Side-chain substitutions in a minibinder for molybdopterin synthase

The target is the molybdopterin synthase catalytic subunit from unclassified Gammaproteobacteria.

Target sequence: MGFKVLIQTEAIDFGKEHGLLQDSGDSVGAIATFFGTVRDFNETRKVESISIEHYSGMTESELKKILNEAKARWKISAGTIIHRVGKLHVGEGIVFVGIASSHRKEAFQSCDFIMDYLKTNAPLWKKERHDGGEDWVSSKESDQIFARSWEKGSY

Starting binder sequence: QSAEVERQVKLAFQLAFLAKIEKKKKGSSSALFQKLIKAFEAAINYLEENASGDEDDREFIKGAKQTLRQLKQ

The two are predicted to dock like this:
Amino acid sequence: MGFKVLIQTEAIDFGKEHGLLQDSGDSVGAIATFFGTVRDFNETRKVESISIEHYSGMTESELKKILNEAKARWKISAGTIIHRVGKLHVGEGIVFVGIASSHRKEAFQSCDFIMDYLKTNAPLWKKERHDGGEDWVSSKESDQIFARSWEKGSY
Amino acid sequence: QSAEVERQVKLAFQLAFLAKIEKKKKGSSSALFQKLIKAFEAAINYLEENASGDEDDREFIKGAKQTLRQLKQ
Repeated sequence: MGFKVLIQTEAIDFGKEHGLLQDSGDSVGAIATFFGTVRDFNETRKVESISIEHYSGMTESELKKILNEAKARWKISAGTIIHRVGKLHVGEGIVFVGIASSHRKEAFQSCDFIMDYLKTNAPLWKKERHDGGEDWVSSKESDQIFARSWEKGSY
Repeated sequence: QSAEVERQVKLAFQLAFLAKIEKKKKGSSSALFQKLIKAFEAAINYLEENASGDEDDREFIKGAKQTLRQLKQ
């Protein structure tokens, strides 16, 4: 009841989602949140907008699994992962992770665990638009190494 | 869930993404695209046979099959 994963095109209402975690039970003593936004630069280029893609069913399933893993590792009472897809402009929110628990240690640790997963294994692909065109954001070193192995005939 | 099932899930994501990129760059007739599609299908088959079958796994496999159909179009 207090655990959800959403993939959506709509803006994330941080205040609403925080309030839902606050109201998730009388024993809530801590809430930890992460709210990620679109920045105006990557490493070398000014970013105008991004487009985020996912694979429906595949992406949701994996986010649910990581939320369930957090539940198994920490005593948490509510948890929310919301990730946007589609076109986003600079300054818009991309991702919200919020965790409610009785004490701060569990809230911080589980939130950080989920964010580490999202940073390293996010089943979401980002294409950045800039004045020279569009490029898929690399995550790309591992994907490029993997693509080269498939070019050589590896399975 | 076994380590091999987890590896195949990650592989399925990577193959789907690479196939999409290759299709956009060089079209469906690309030899690399066809290899990626075959590998993606093999990963889906492995998961059908070996994953736990809970609701999340069923949702993943359904989504992966839909993605495969869309890529083949």

All structures and binding outcomes here are computer predictions, and none is an experimental measurement.

Round 1 makes the substitution F60D in helix 3 of the binder, and predicted affinity is lower. The phenylalanine lies against target M58, S61 and E62, whereas the aspartate variant cannot be reliably placed on the target. Swapping a greasy ring for a negative charge near E62 is a likely cause. The starting design remains the baseline.

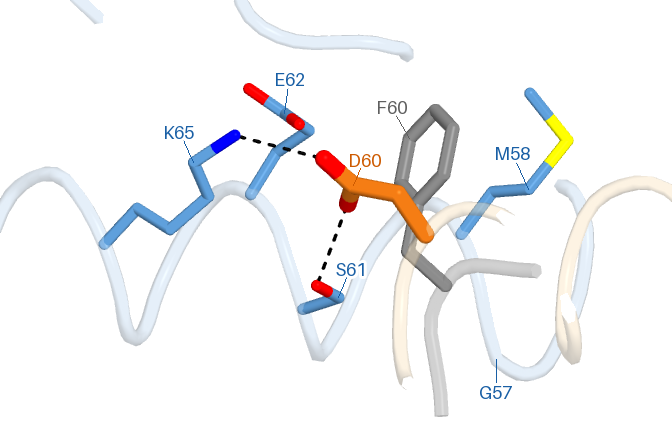
F60D near target M58, S61 and E62, with the old side chain in gray, the new one in orange and target residues in blue. Dashes in these pictures mark polar contacts in a single prediction; the discussion ignores those that don't recur across predictions.

Round 2 combines F13L and K20I in helix 1, giving a poorer predicted binder that is set aside. In the baseline, F13 touches target M58, T59, E62, P123 and W125, and K20 forms a salt bridge with target E53. Isoleucine cannot make that bridge, but the variant's docking is too uncertain to show which substitution matters.

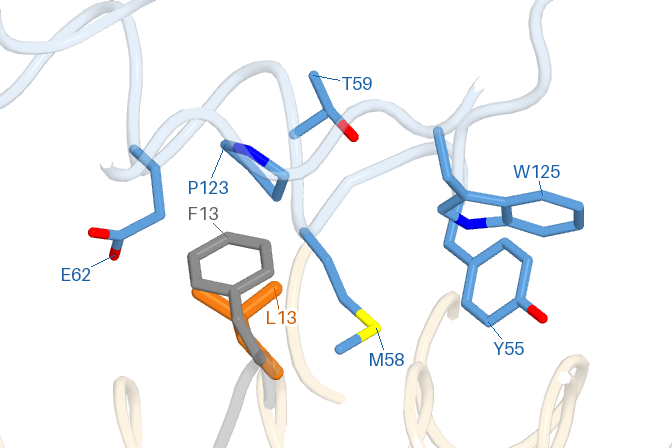
F13L with target Y55, M58, T59, E62, P123 and W125.

In round 3, Q14A and I21E, also in helix 1, are predicted to make the design bind more weakly. Binder Q14 originally rests on target F146, and binder I21 on target W136. Alanine offers less surface and glutamate puts a charge by an aromatic ring, but without a dependable model of the complex these explanations are tentative. Neither substitution is kept.

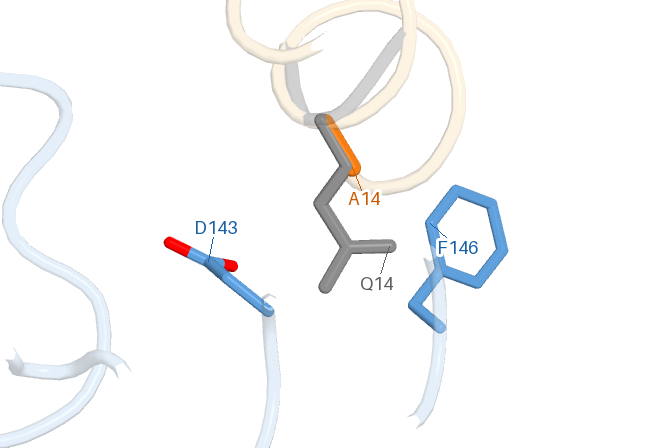
Q14A, with the variant laid onto the earlier design's pose, beside target D143 and F146.

Round 4 tries E59L in helix 3, and predicted affinity is much higher. The glutamate touches target G57 and pairs with target K64, but also sits near the like charge of target E60. Leucine fits against target G57, E60, S61 and K64, and binder Q14 gains a hydrogen bond to target D143. Relief of repulsion and added packing appear to outweigh the lost salt bridge. This becomes the baseline.

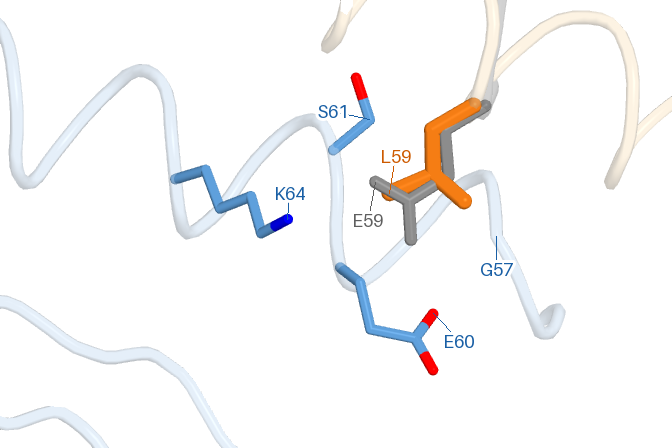
E59L among target G57, E60, S61 and K64.

With Q14L in helix 1, the round 5 design is predicted to bind more weakly than the new baseline. Leucine still touches target D143 and F146, but cannot reproduce glutamine's hydrogen bond to D143. Binder L59 also loses contact with target K64. The glutamine stays, its amide probably being a better neighbor for an acidic group.

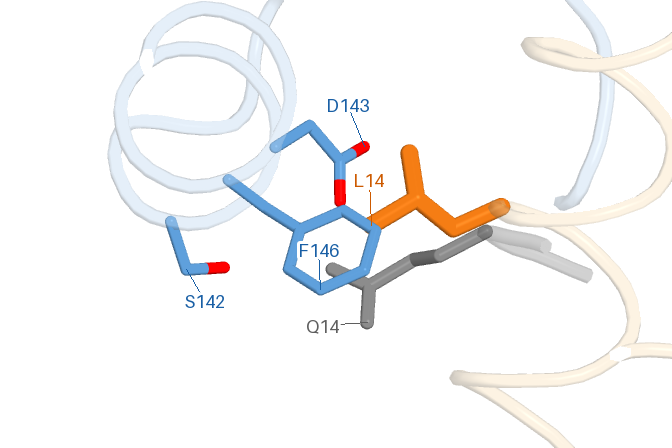
Q14L beside target S142, D143 and F146.

Round 6 pairs Q14L with I21K, and the result is a poorer predicted binder. Leucine now lies on target S142 and F146, again without the hydrogen bond. Lysine leaves target W136 and only grazes target S139 and D143. Since Q14L is unfavorable alone, this round says little about the lysine, and the baseline stands.

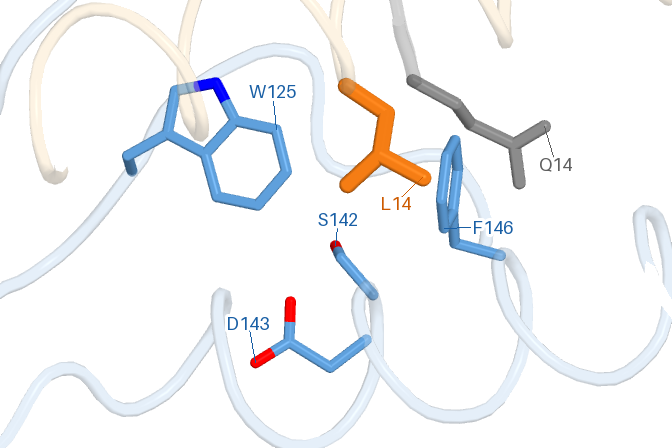
Q14L with target W125, S142, D143 and F146.

Round 7 introduces F40W in helix 2, and predicted affinity is far lower. Phenylalanine rests on target M58, while tryptophan finds no lasting contact with the target, and binder L59 slips from target K64. The larger ring may not fit this space. It is discarded.

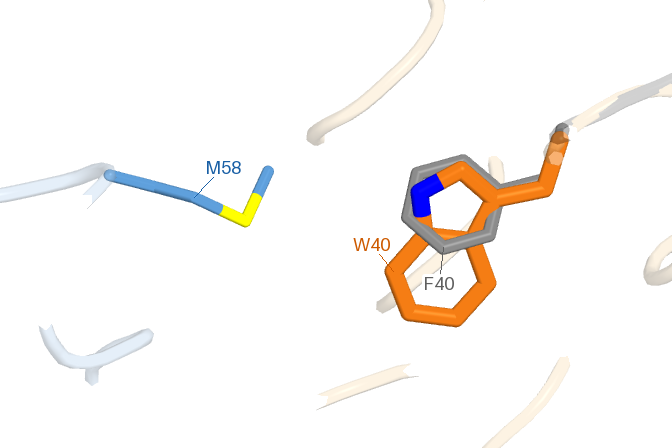
F40W near target M58.

Round 8 changes neighbors in helix 1, F13Y and Q14R, and the design is predicted to bind more weakly. Tyrosine hydrogen bonds to the backbone of target N121 but gives up phenylalanine's contacts with target Y55, M58 and T59. Arginine leaves target D143 and F146 and merely brushes target T120. The new hydrogen bond apparently cannot offset the combined losses, so the baseline is retained.

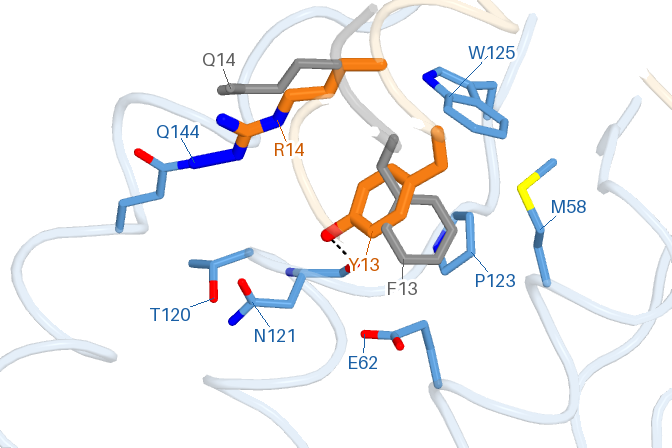
F13Y and Q14R with target M58, E62, T120, N121, P123 and W125.

L15Y and F17M, both in helix 1, make the round 9 design a much poorer predicted binder. Position 15 keeps target F146 but loses target W150. Position 17 keeps target W125 and its backbone hydrogen bond to target Y55, but loses target W136. Binder Q14 also stops bonding to target D143. Reduced packing on the tryptophans is a plausible cause, though either substitution could be responsible. Both are dropped.

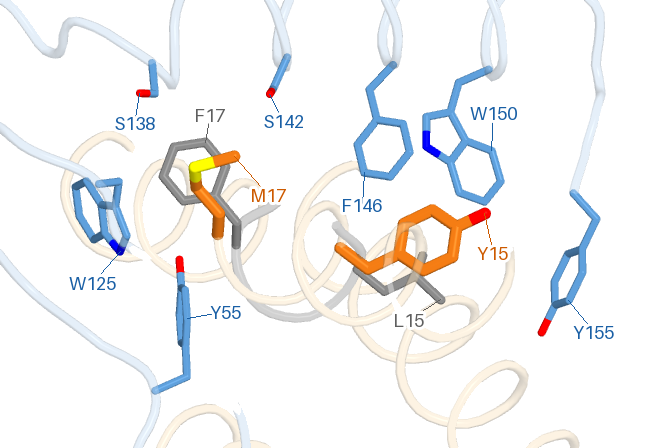
L15Y and F17M with target Y55, W125, F146 and W150.

Round 10 tests L36F in helix 2 with T67A in helix 3, and predicted affinity is about the same. Phenylalanine touches target W150 as leucine does, and alanine touches target Y55 as threonine does. Both sites seem tolerant of these substitutions, unless opposing effects cancel. The baseline is unchanged.

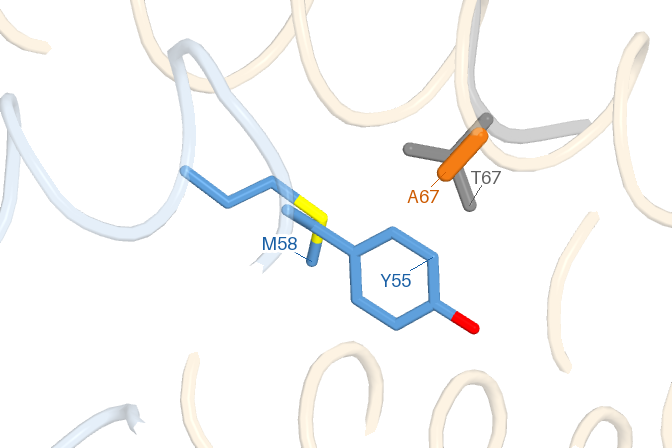
T67A beside target Y55 and M58.

Round 11 combines F13P in helix 1 with L36F, and the design is predicted to bind far more tightly. Proline keeps only target M58 and P123 from phenylalanine's broad footprint, while position 36 stays on target W150. Binder F17 trades its backbone hydrogen bond to target Y55 for packing on that residue, and binder F60 gains contact with target E62.

The gain is surprising, because proline usually disrupts helices and here touches less of the target. Its compact ring may let neighbors settle differently. Round 10 points toward F13P as the cause, but proline is never tested alone. Both substitutions enter the baseline.

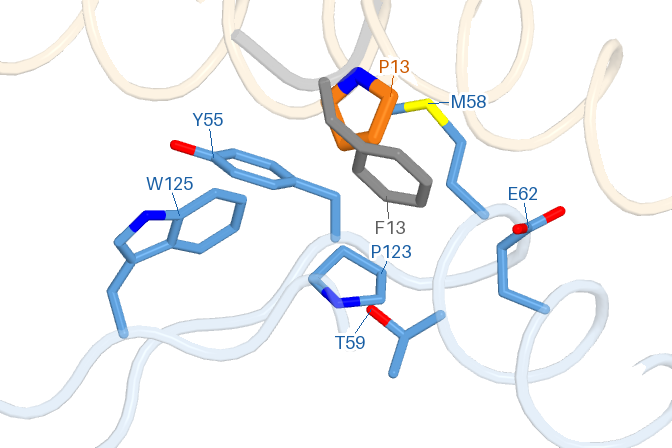
F13P with target Y55, M58, T59, E62, P123 and W125.

In round 12, A64S and T67F in helix 3 give a much lower predicted affinity. Serine stays on target M58, as alanine does. Position 67 keeps target Y55 but loses M58, and binder A16 and F17 both lose their packing on Y55. The bulky ring may crowd them out, although the more polar serine could contribute. Neither is carried forward.

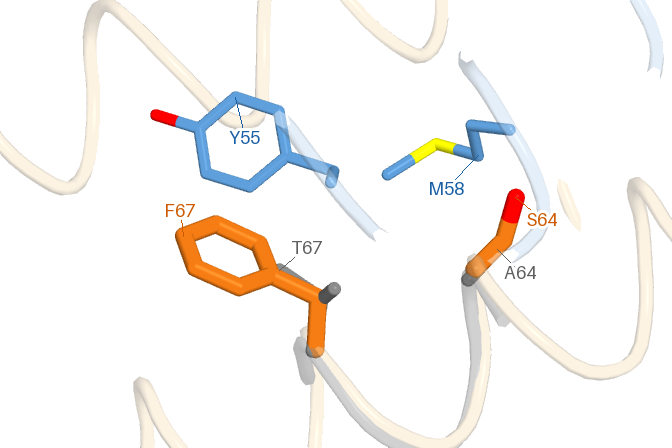
A64S and T67F beside target Y55 and M58.

Round 13 brings together F40M in helix 2 and D56Y in helix 3, producing a better predicted binder. Methionine makes only faint contact with target M58, less than phenylalanine does. Tyrosine preserves the backbone hydrogen bond to target S61 and extends aspartate's contact with target K64 to K65 and N68. A ring lying along the lysines' hydrocarbon stems could explain the gain, though the substitutions are not separated. This is the new baseline.

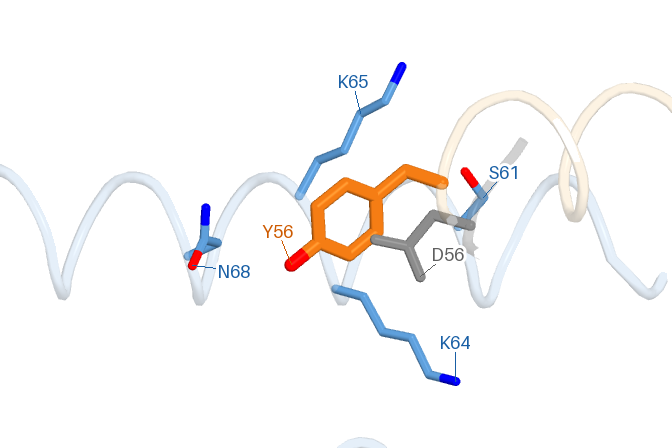
D56Y with target S61, K64, K65 and N68.

Round 14 makes V9R in helix 1, and the variant is predicted to bind more weakly. Valine simply rests on target E62. Arginine forms a salt bridge with E62 but also presses against the positive target K65, and that repulsion may outweigh the attraction. Valine is kept.

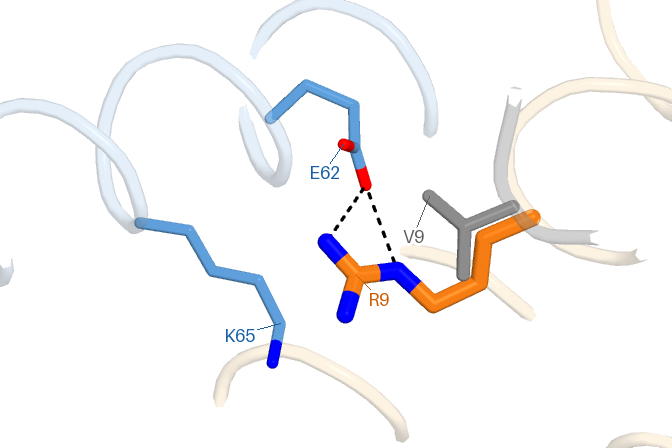
V9R near target E62 and K65.

After A39G in helix 2, round 15 shows essentially unchanged predicted affinity. Removing the methyl group leaves little contact with target W150, and binder L32 loses that tryptophan too. These contacts may be peripheral, and the baseline keeps its alanine.

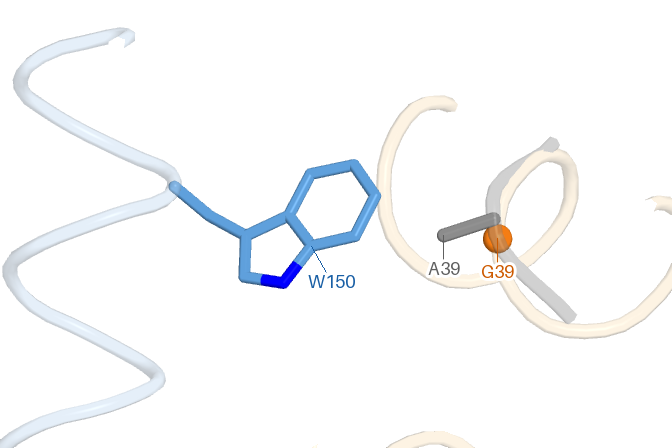
A39G beside target W150.

Round 16 joins L32K in helix 2 with T67L in helix 3, yielding a far poorer predicted binder. Lysine replaces leucine's packing on target W150 and E151 with a salt bridge to E151. Position 67 still touches target Y55 and M58, but binder F17 loses Y55. The echo of round 12 suggests crowding at position 67, though L32K may share the blame. The baseline holds.

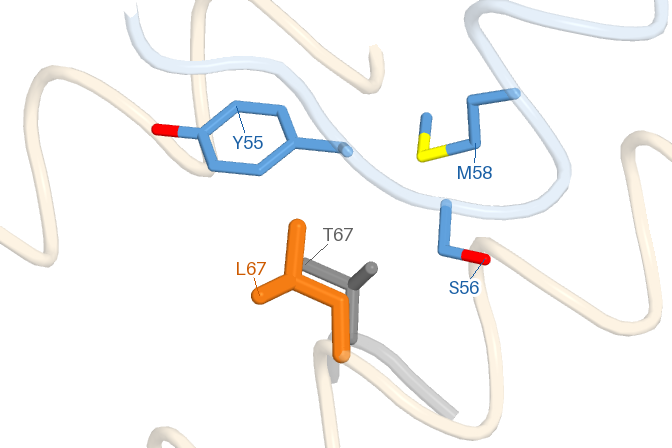
T67L with target Y55, S56 and M58.

Round 17 tests I21K alone in helix 1, and the design is predicted to bind about as tightly as the baseline. Isoleucine lies against target W136, which lysine scarcely reaches. That contact seems dispensable here, consistent with Q14L driving the loss in round 6. The substitution is not adopted.

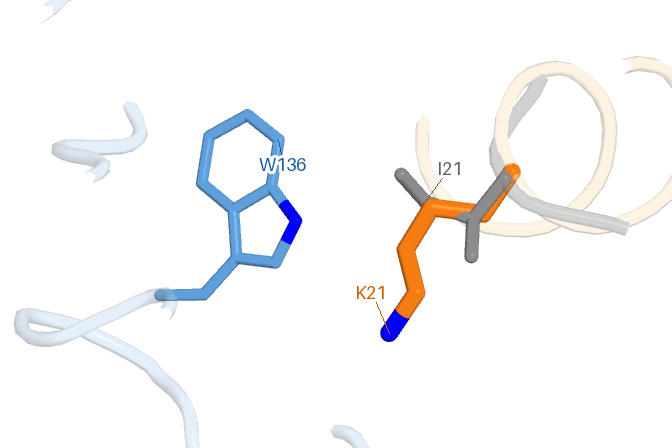
I21K near target W136.

The best design comes from round 13 and carries F13P, L36F, F40M, D56Y and E59L. It is a far better predicted binder than the starting design, and its interface is modelled with confidence.

Final binder sequence: QSAEVERQVKLAPQLAFLAKIEKKKKGSSSALFQKFIKAMEAAINYLEENASGDEYDRLFIKGAKQTLRQLKQ

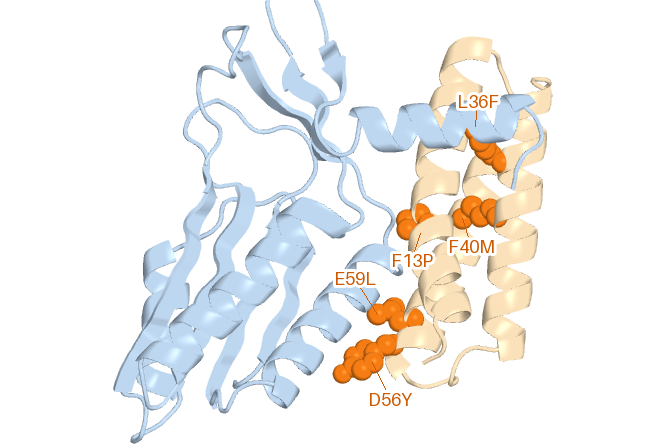
The whole final complex, with the target in pale blue, the binder in pale orange and side chains that differ from the start as orange spheres.

The predictions favor a largely nonpolar binding face. Along target residues 57 to 68, the best-supported choice is leucine at binder position 59, with phenylalanine at 60 and, less certainly, tyrosine at 56. Around target Y55, M58 and P123, they favor compact side chains: proline at binder 13, in combination with F36, alanine at 64, and threonine or alanine at 67. Binder F17 spans target Y55, W125 and W136, while binder L15, L18 and F36 cover the patch around target F146 and W150. Among polar residues, glutamine at binder 14 fares better than the alternatives tried, and binder K20 supplies a salt bridge to target E53. Binder positions 21 and 39 appear more forgiving.

The predictions argue against tryptophan at binder 40, probably against bulky residues at 67, and against acidic side chains at 59 or 60, near target E60 and E62. They also discourage adding a salt bridge when it brings a like charge close, as arginine at binder 9 does with target K65.